# Side-chain swaps in a minibinder against a DMP19 C-terminal domain protein

The target is the DNA mimic protein DMP19 C-terminal domain-containing protein from Planctomycetes bacterium Pla133.

Target sequence: MHDEAMSDELLELASEVAFERLADAGGDPRDLQDPLRTIAIVYAAQGVIDNGGLRYLFEADWPGQPPYSLLSDAYRNIGAAREAQAIDAATALFDFADPQTDSDRRCELLAGPVGERIEALDGEFSDDIWRLLSTYAHAHARVFEDLRA

Starting binder sequence: MNRYLYLAIKYVKVGMPPSELRKQLPPKSPEAQRVFEEVARLIEEEGDVERARELIERFYREEEEKRR

Predicted structure:
């Protein structure tokens, strides 16, 4: 059964709270705590991947420019281990330190064979990510209820 | 399901307006592009994030109905 038709109100509330707290932290998800950090990271990353795949994920400059291990950790936190491994594999294709901080260098590599290899990793992404994220948000519902007060 | 358009109303909170988001992460489909342009206008020109959210919700609801 697909939960698409339910318009997950809790996930949308949780994401609004998470992005408000991200803004309060100056855009750096390293200053957030779970569950808010995981929700902000997966929501943003999966929204981009749904639009343009992993290539888009790595072409973007993310607020705060966190290491990509924070992205893969967040996917692991919701149970998306295969997808997390794909992010790690894609990250390893950049042959320089701290690729999250140098968009010009990333985009140069993405224009060549690295980009094709990263696109091949899109096949590791299942249809389940939004469902897994929703489940994660529901498991932490008390946190979001407290923050509305 | 696709939630890309919702990023426009989330990222404005962290200082990335829709016009900047579009430069880095343009919508891929022509229908999403048209909706994104109106969302960007509502947010950047009118400051009306709630109408932008309603437009996004309507777009995705209609996309779901087309898949039935």
């Amino acid at each position: 059964m697909h939960d698409e038709a339910m318009s997950d109100e809790l996930l949308e509330l949780a994401s609004e709270v998470a992005f408000e707290r991200l803004a309060d932290a100056g855009g750096d998800p390293r200053d957030l705590q779970d569950p808010l950090r995981t929700i902000a990271i997966v929501y943003a990353a999966q929204g981009v991947i749904d639009n343009g795949g992993l290539r888009y994920l790595f072409e973007a400059d993310w607020p705060g420019q966190p290491p990509y291990s924070l992205l893969s950790d967040a996917y692991r936190n919701i149970g998306a281990a295969r997808e997390a491994q794909a992010i790690d594999a894609a990250t390893a294709l950049f042959d320089f330190a701290d690729p999250q901080t140098d968009s010009d260098r990333r985009c140069e590599l993405l224009a060549g064979p690295v980009g094709e290899r990263i696109e091949a990793l899109d096949g590791e992404f299942s249809d389940d990510i939004w469902r897994l994220l929703s489940t994660y948000a529901h498991a932490h519902a008390r946190v979001f209820e407290d923050l509305r007060a | 399901m696709n939630r890309y358009l919702y990023l426009a109303i989330k990222y404005v909170k962290v200082g990335m307006p829709p016009s900047e988001l579009r430069k880095q992460l343009p919508p891929k489909s022509p229908e999403a592009q048209r909706v994104f342009e109106e969302v960007a206008r509502l947010i950047e020109e009118e400051g009306d994030v709630e109408r932008a959210r309603e437009l996004i919700e309507r777009f995705y609801r209609e996309e779901e109905e087309k898949r039935r």

Nothing here is measured at the bench: all structures and outcomes come from a structure prediction model.

## 1. Arg3Val

Swapping binder Arg3 for valine sharply reduces predicted binding. In the starting design, which serves as the baseline, this loop arginine forms a salt bridge with target Glu12 and rests against target Tyr43 and Trp130. Valine has neither its charge nor its reach, which may matter in this background, but the candidate cannot be placed reliably on the target.

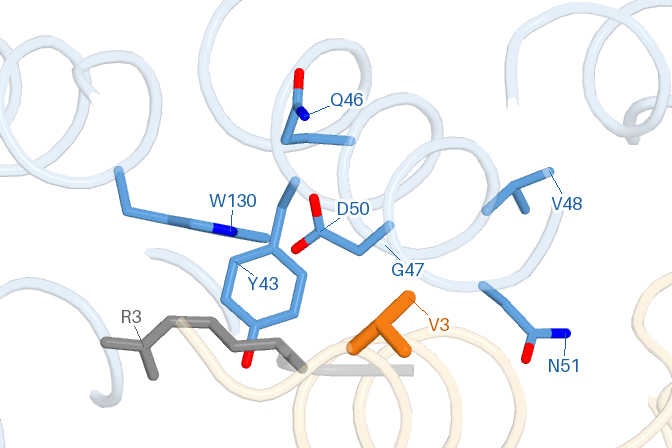
Arg3Val is overlaid on the baseline pose near target Tyr43 and Trp130, with the old side chain gray, the new one orange and target residues blue. Each close-up shows one of several predicted models, with close polar atoms joined by dashes; the text counts only contacts that most of the models share.

## 2. Arg3Val and Lys10Tyr

The calculation strongly disfavors Arg3Val paired with Lys10Tyr. Baseline Lys10, in helix 1, pairs with target Glu12, hydrogen-bonds to Ser15 and touches Phe19 and Tyr43. No dependable pose emerges, and since Arg3Val does this alone, little is learned about the tyrosine.

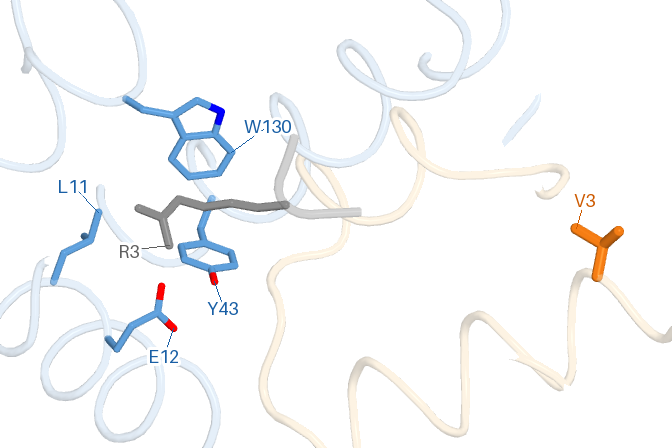
Arg3Val is overlaid on the baseline pose beside target Leu11, Glu12, Tyr43 and Trp130.

## 3. Lys10Tyr and Tyr11Trp

With Lys10Tyr and Tyr11Trp, the modelled interaction gets much stronger. Binder Tyr10 gives up the lysine's polar bonds and lies against target Ser15, Glu16, Phe19 and Tyr43. Binder Trp11 keeps contact with target Phe19, Ala44 and Pro63 and also reaches Trp62. Larger rings probably cover this aromatic surface better, although neither swap can be credited separately. The candidate becomes the baseline.

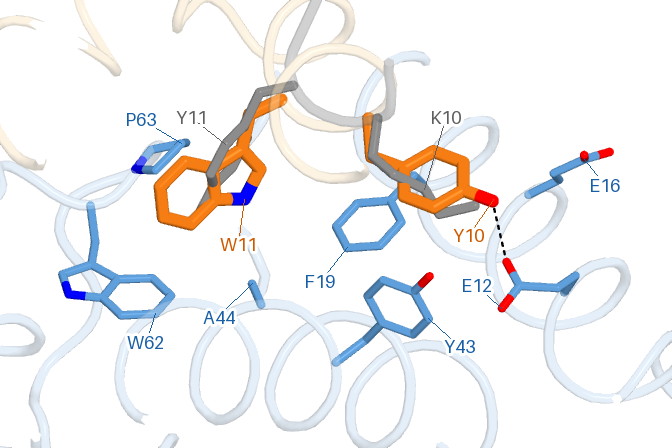
Lys10Tyr and Tyr11Trp are shown with target Glu16, Phe19, Tyr43, Trp62 and Pro63.

## 4. Lys28Arg

Predicted binding is greatly reduced by Lys28Arg. This binder loop position retains its backbone hydrogen bond to target Asn51 and gains a hydrogen bond to Tyr56, but leaves Gly52. Binder Met1, Arg3 and Tyr6 also lose contacts with target Ala5 and Met6. These modest changes do not readily explain so large an effect, and lysine stays.

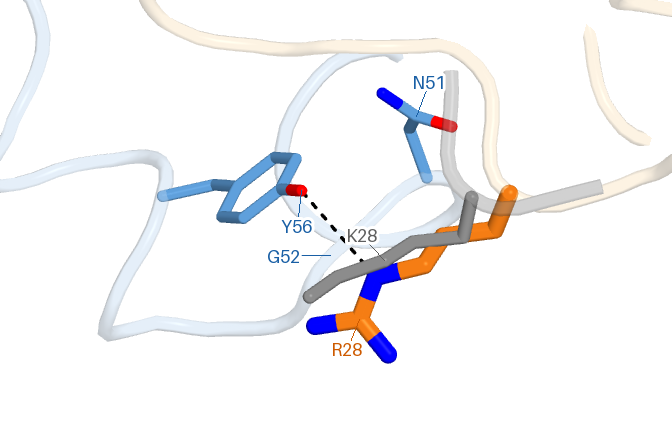
Lys28Arg is shown with target Asn51, Gly52 and Tyr56.

## 5. Glu57Arg

Glu57Arg improves predicted binding. The binder's helix 4 glutamate has no lasting target contact, whereas arginine forms a salt bridge with target Glu12. A positive charge plausibly suits this acidic stretch, especially as Lys10 is no longer there to pair with it. The swap joins the baseline.

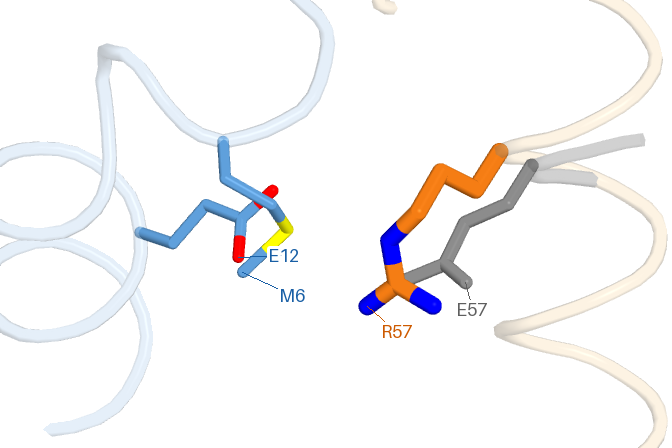
Glu57Arg is shown with target Met6 and Glu12.

## 6. Pro26Ser

The modelled interaction gets weaker with Pro26Ser. Serine preserves the binder loop's backbone hydrogen bonds to target Asn51 and Tyr56, but loses proline's nonpolar contact with Tyr56. Binder Tyr4 gains a hydrogen bond to that target tyrosine, while binder Trp11 loses target Phe19. The lost packing may outweigh the gain here, and the baseline stands.

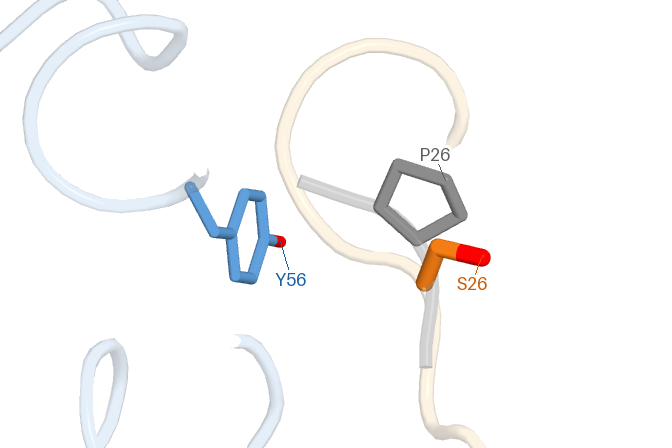
Pro26Ser is shown beside target Tyr56.

## 7. Tyr4Trp, Pro27Ile, Arg53Ser and Glu64Met

Together, Tyr4Trp, Pro27Ile, Arg53Ser and Glu64Met are heavily disfavored by the calculation. In the baseline, Tyr4 sits against target Gly47 and Asn51, and Arg53 forms a salt bridge with target Glu16; binder Pro27 and Glu64 only graze the target. Crowding by tryptophan or loss of the charge pair could contribute, but the candidate's placement is too uncertain to tell.

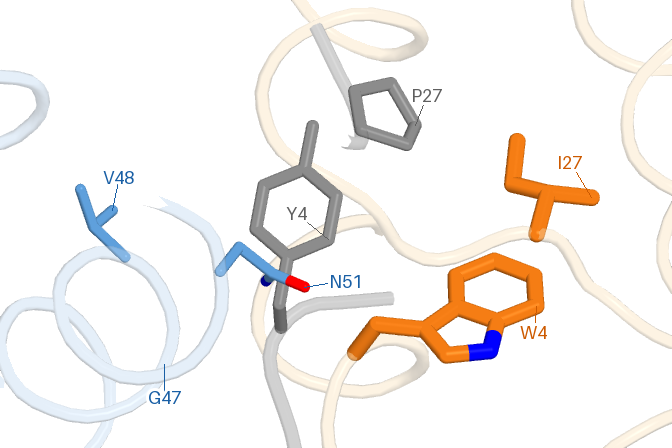
Tyr4Trp and Pro27Ile are shown with target Gly47, Val48 and Asn51.

## 8. Tyr10Lys, Trp11Tyr, Met16Phe and Arg22Leu

Combining Tyr10Lys, Trp11Tyr, Met16Phe and Arg22Leu reduces predicted binding. The restored lysine forms salt bridges with target Glu12 and Glu16, while binder Tyr11 no longer reaches target Trp62. Binder position 16 moves from target Pro63 to Asp61, and position 22 remains off the interface. The result is consistent with a preference for the larger aromatic pair, though the other swaps cloud the comparison.

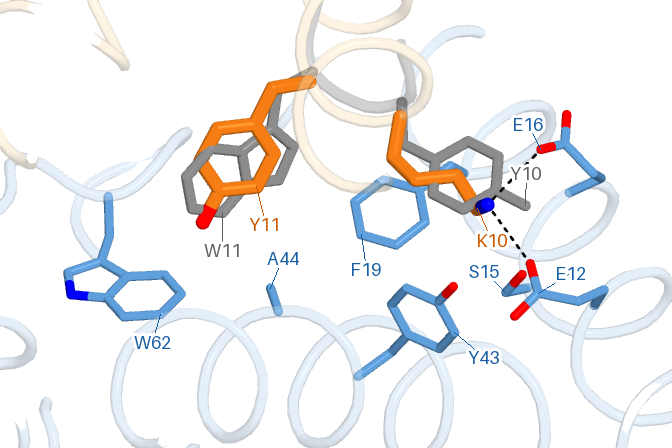
Tyr10Lys and Trp11Tyr are shown with target Glu12, Glu16, Phe19, Tyr43 and Trp62.

## 9. Gln24Arg and Arg68Met

Gln24Arg with Arg68Met makes the modelled interaction far weaker. Binder Gln24, in helix 2, touches target Ala60 and hydrogen-bonds to the backbone of Asp61; arginine merely brushes this loop, despite the nearby negative charge. Binder Pro26 also loses its packing against target Tyr56. Since binder Arg68 has only a marginal contact to lose, position 24 is the likelier cause.

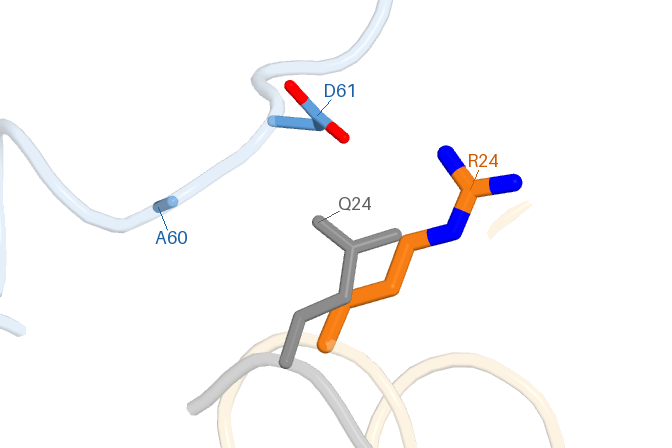
Gln24Arg is shown with target Ala60 and Asp61.

## 10. Asn2Ile, Lys28Gln, Arg57Gln and Glu64Ala

Predicted binding falls steeply with Asn2Ile, Lys28Gln, Arg57Gln and Glu64Ala. The swaps remove the binder's Arg57 salt bridge to target Glu12 and replace side chains that meet target Asp50 (Asn2) and target Asn51, Gly52 and Tyr56 (Lys28). Losing two positive charges against an acidic target may hurt, but no trustworthy pose is available to separate the effects.

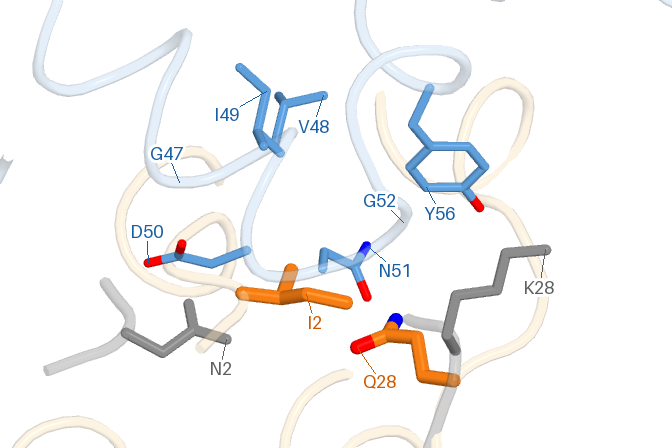
Lys28Gln and Asn2Ile are overlaid on the baseline pose near target Asp50, Asn51, Gly52 and Tyr56.

## 11. Met1Phe and Val14Pro

The pair Met1Phe and Val14Pro is strongly disfavored by the calculation. Baseline Met1 makes a backbone hydrogen bond to target Trp130, and Val14 nestles among target Leu22, Ala23, Gly27 and Pro63. Proline lacks a backbone amide hydrogen and could distort the end of helix 1. The model finds no settled pose, so either swap may be responsible.

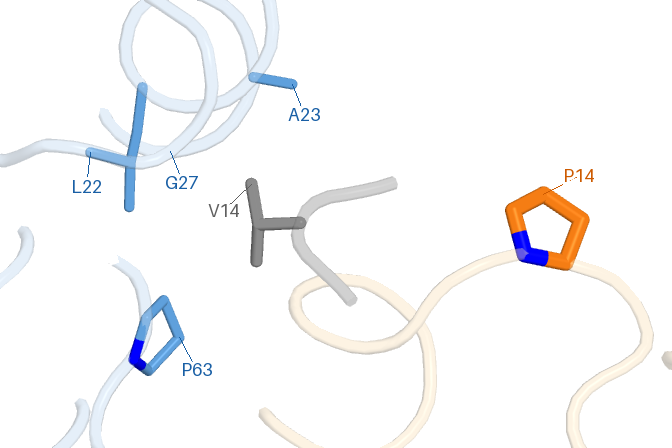
Val14Pro is overlaid on the baseline pose among target Leu22, Ala23, Gly27 and Pro63.

## 12. Arg3Val

On the current baseline, Arg3Val greatly reduces predicted binding and leaves the pose uncertain. Binder Arg3 now touches target Tyr43 and Trp130 without a salt bridge to Glu12. Loss of that bridge therefore cannot be a general explanation for the effect of valine.

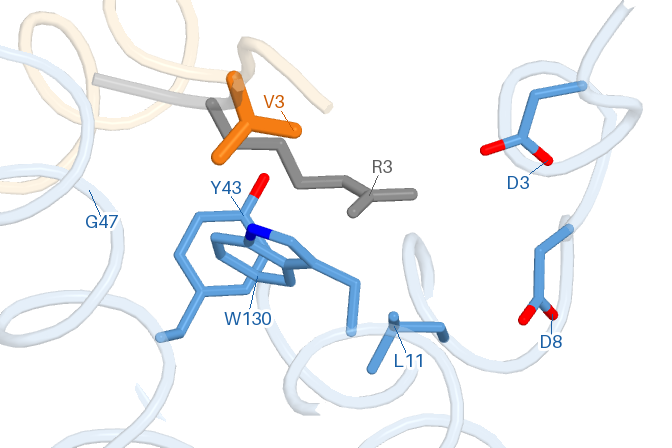
Arg3Val is shown with target Asp8, Leu11, Tyr43 and Trp130.

## 13. Asn2Gln, Arg3Val, Leu25Met and Pro26Ser

With Asn2Gln, Arg3Val, Leu25Met and Pro26Ser, the modelled interaction gets stronger. Binder Val3 holds the contacts with target Tyr43 and Trp130, and Ser26 keeps both its backbone hydrogen bonds and its packing against target Tyr56. Gln2 leaves target Asp50, while Met25 only skims target Tyr56, giving up leucine's contacts with Val48 and Ala60.

Binder Tyr4 gains target Val48 and a hydrogen bond to Tyr56, perhaps using room that leucine vacates. Binder Met1 gains target Leu11 but loses its hydrogen bond to Trp130. Arg3Val and Pro26Ser are each disfavored alone, so their effects appear to depend on their neighbors. All four swaps enter the baseline.

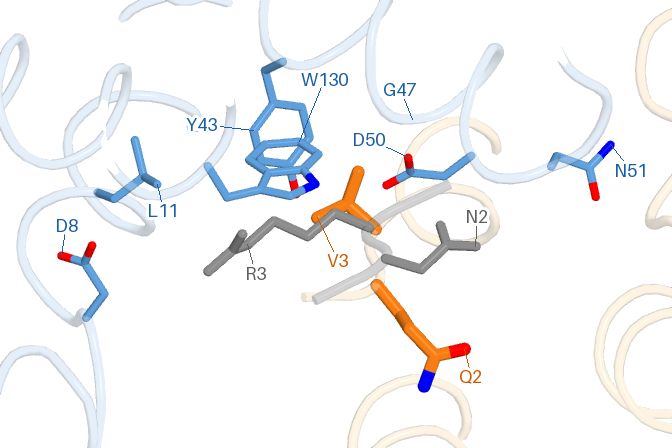
Arg3Val and Asn2Gln are shown with target Tyr43, Asp50, Asn51 and Trp130.

## 14. Leu7Pro and Arg53Ile

Leu7Pro plus Arg53Ile reduces predicted binding by a wide margin. Binder Pro7 still meets target Tyr43 and Ala44 and adds Phe19, but Ile53 cannot form the salt bridge to target Glu16. The binder shifts, with Met1 losing target Leu11 and Trp130. A proline within helix 1 and the missing charge are both plausible causes.

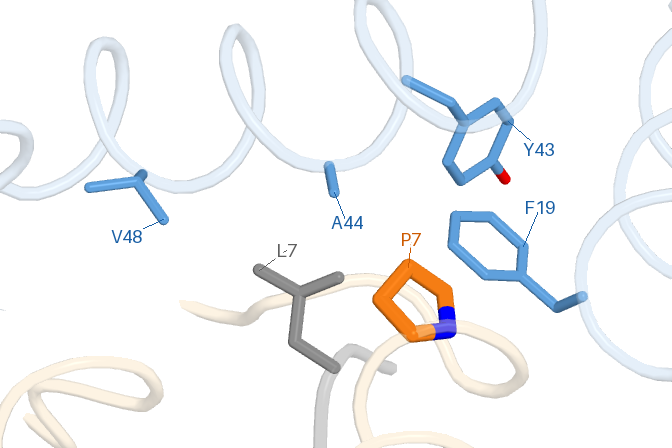
Leu7Pro is shown with target Phe19, Tyr43, Ala44 and Val48.

## 15. Met1Ile

The modelled interaction becomes much weaker with Met1Ile. Baseline Met1 lies against target Leu11 and Trp130, whereas the candidate has no well-defined placement. Isoleucine is also hydrophobic, so methionine's longer, flexible, unbranched shape may be what suits this patch.

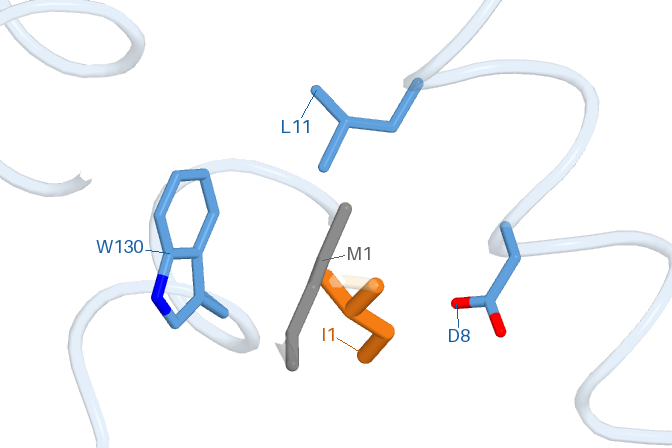
Met1Ile is shown with target Asp8, Leu11 and Trp130.

## 16. Leu7Lys, Val14Ile, Ser26Tyr and Lys28Asp

The calculation strongly disfavors the set Leu7Lys, Val14Ile, Ser26Tyr and Lys28Asp. It puts a charge where binder Leu7 meets target Tyr43 and Ala44, enlarges two interface side chains, and reverses the charge beside target Asn51. Any of these could interfere, and the pose is too doubtful to single one out.

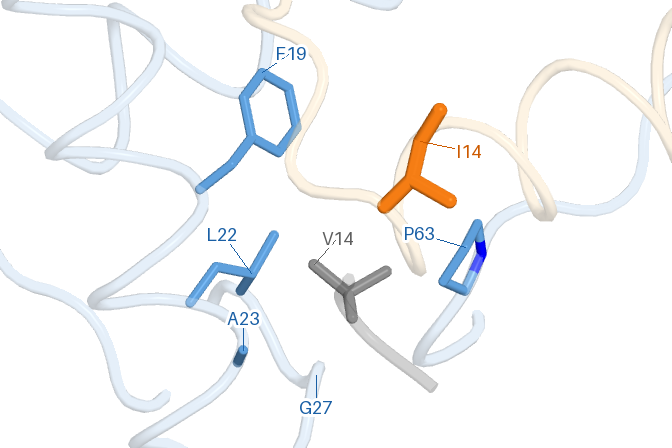
Val14Ile is overlaid on the baseline pose near target Leu22, Ala23 and Pro63.

## 17. Trp11Ile

Trp11Ile causes a large drop in predicted binding. Binder Trp11 spans target Ala44, Trp62 and Pro63, an area that isoleucine is probably too small to cover. The candidate cannot be positioned with confidence, and tryptophan is retained.

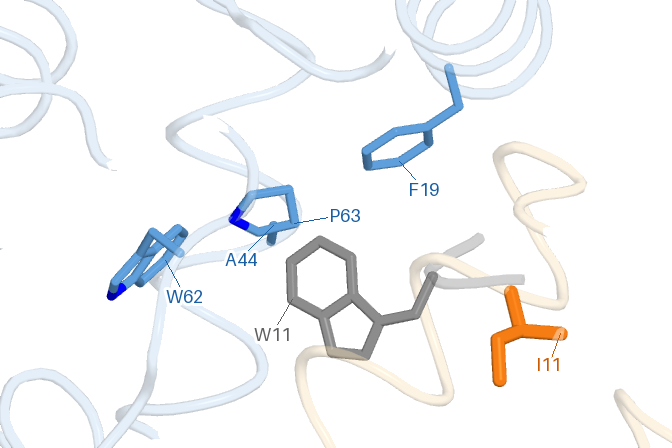
Trp11Ile is shown with target Phe19, Ala44, Trp62 and Pro63.

## Final design and target preferences

Candidate 13 is the best overall, with a confidently modelled interface and much stronger predicted binding than the start. It carries Asn2Gln, Arg3Val, Lys10Tyr, Tyr11Trp, Leu25Met, Pro26Ser and Glu57Arg.

Final binder sequence: MQVYLYLAIYWVKVGMPPSELRKQMSPKSPEAQRVFEEVARLIEEEGDVERARELIRRFYREEEEKRR

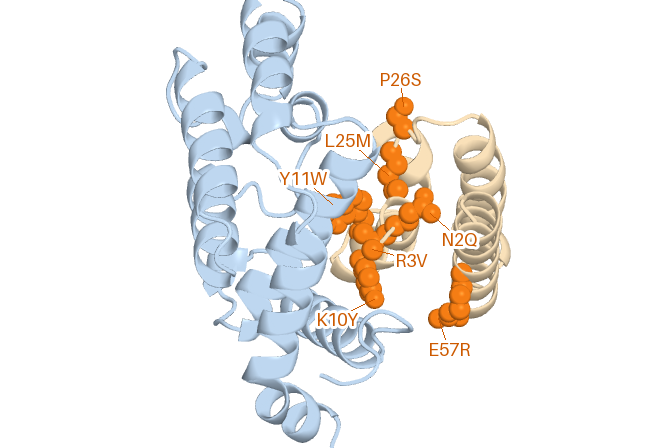
The final complex shows the target in pale blue and the binder in pale orange, with side chains that differ from the start as orange spheres.

The predictions favor a largely aromatic and nonpolar face on binder helix 1. Tyr10 covers target Phe19 and Tyr43, Trp11 reaches target Trp62 and Pro63, and Tyr4 hydrogen-bonds to target Tyr56. Binder Leu7 and Val14 supply aliphatic contacts with target Ala44 and Leu22, respectively. At the binder's N-terminus, methionine is preferred to isoleucine against target Leu11 and Trp130.

Polar contacts flank this face. The backbones of binder Ser26 and Lys28 hydrogen-bond to target Asn51, and binder Arg53 pairs with target Glu16. Arginine is also favored over glutamate at binder position 57, although its salt bridge is not evident in the final model.

The calculations argue against isoleucine at binder position 11, arginine at 28, and Val3 or Ser26 introduced alone. Prolines in helix 1, arginine at 24 and removal of the helix 4 arginines also warrant caution, though these are disfavored only in combination with other swaps.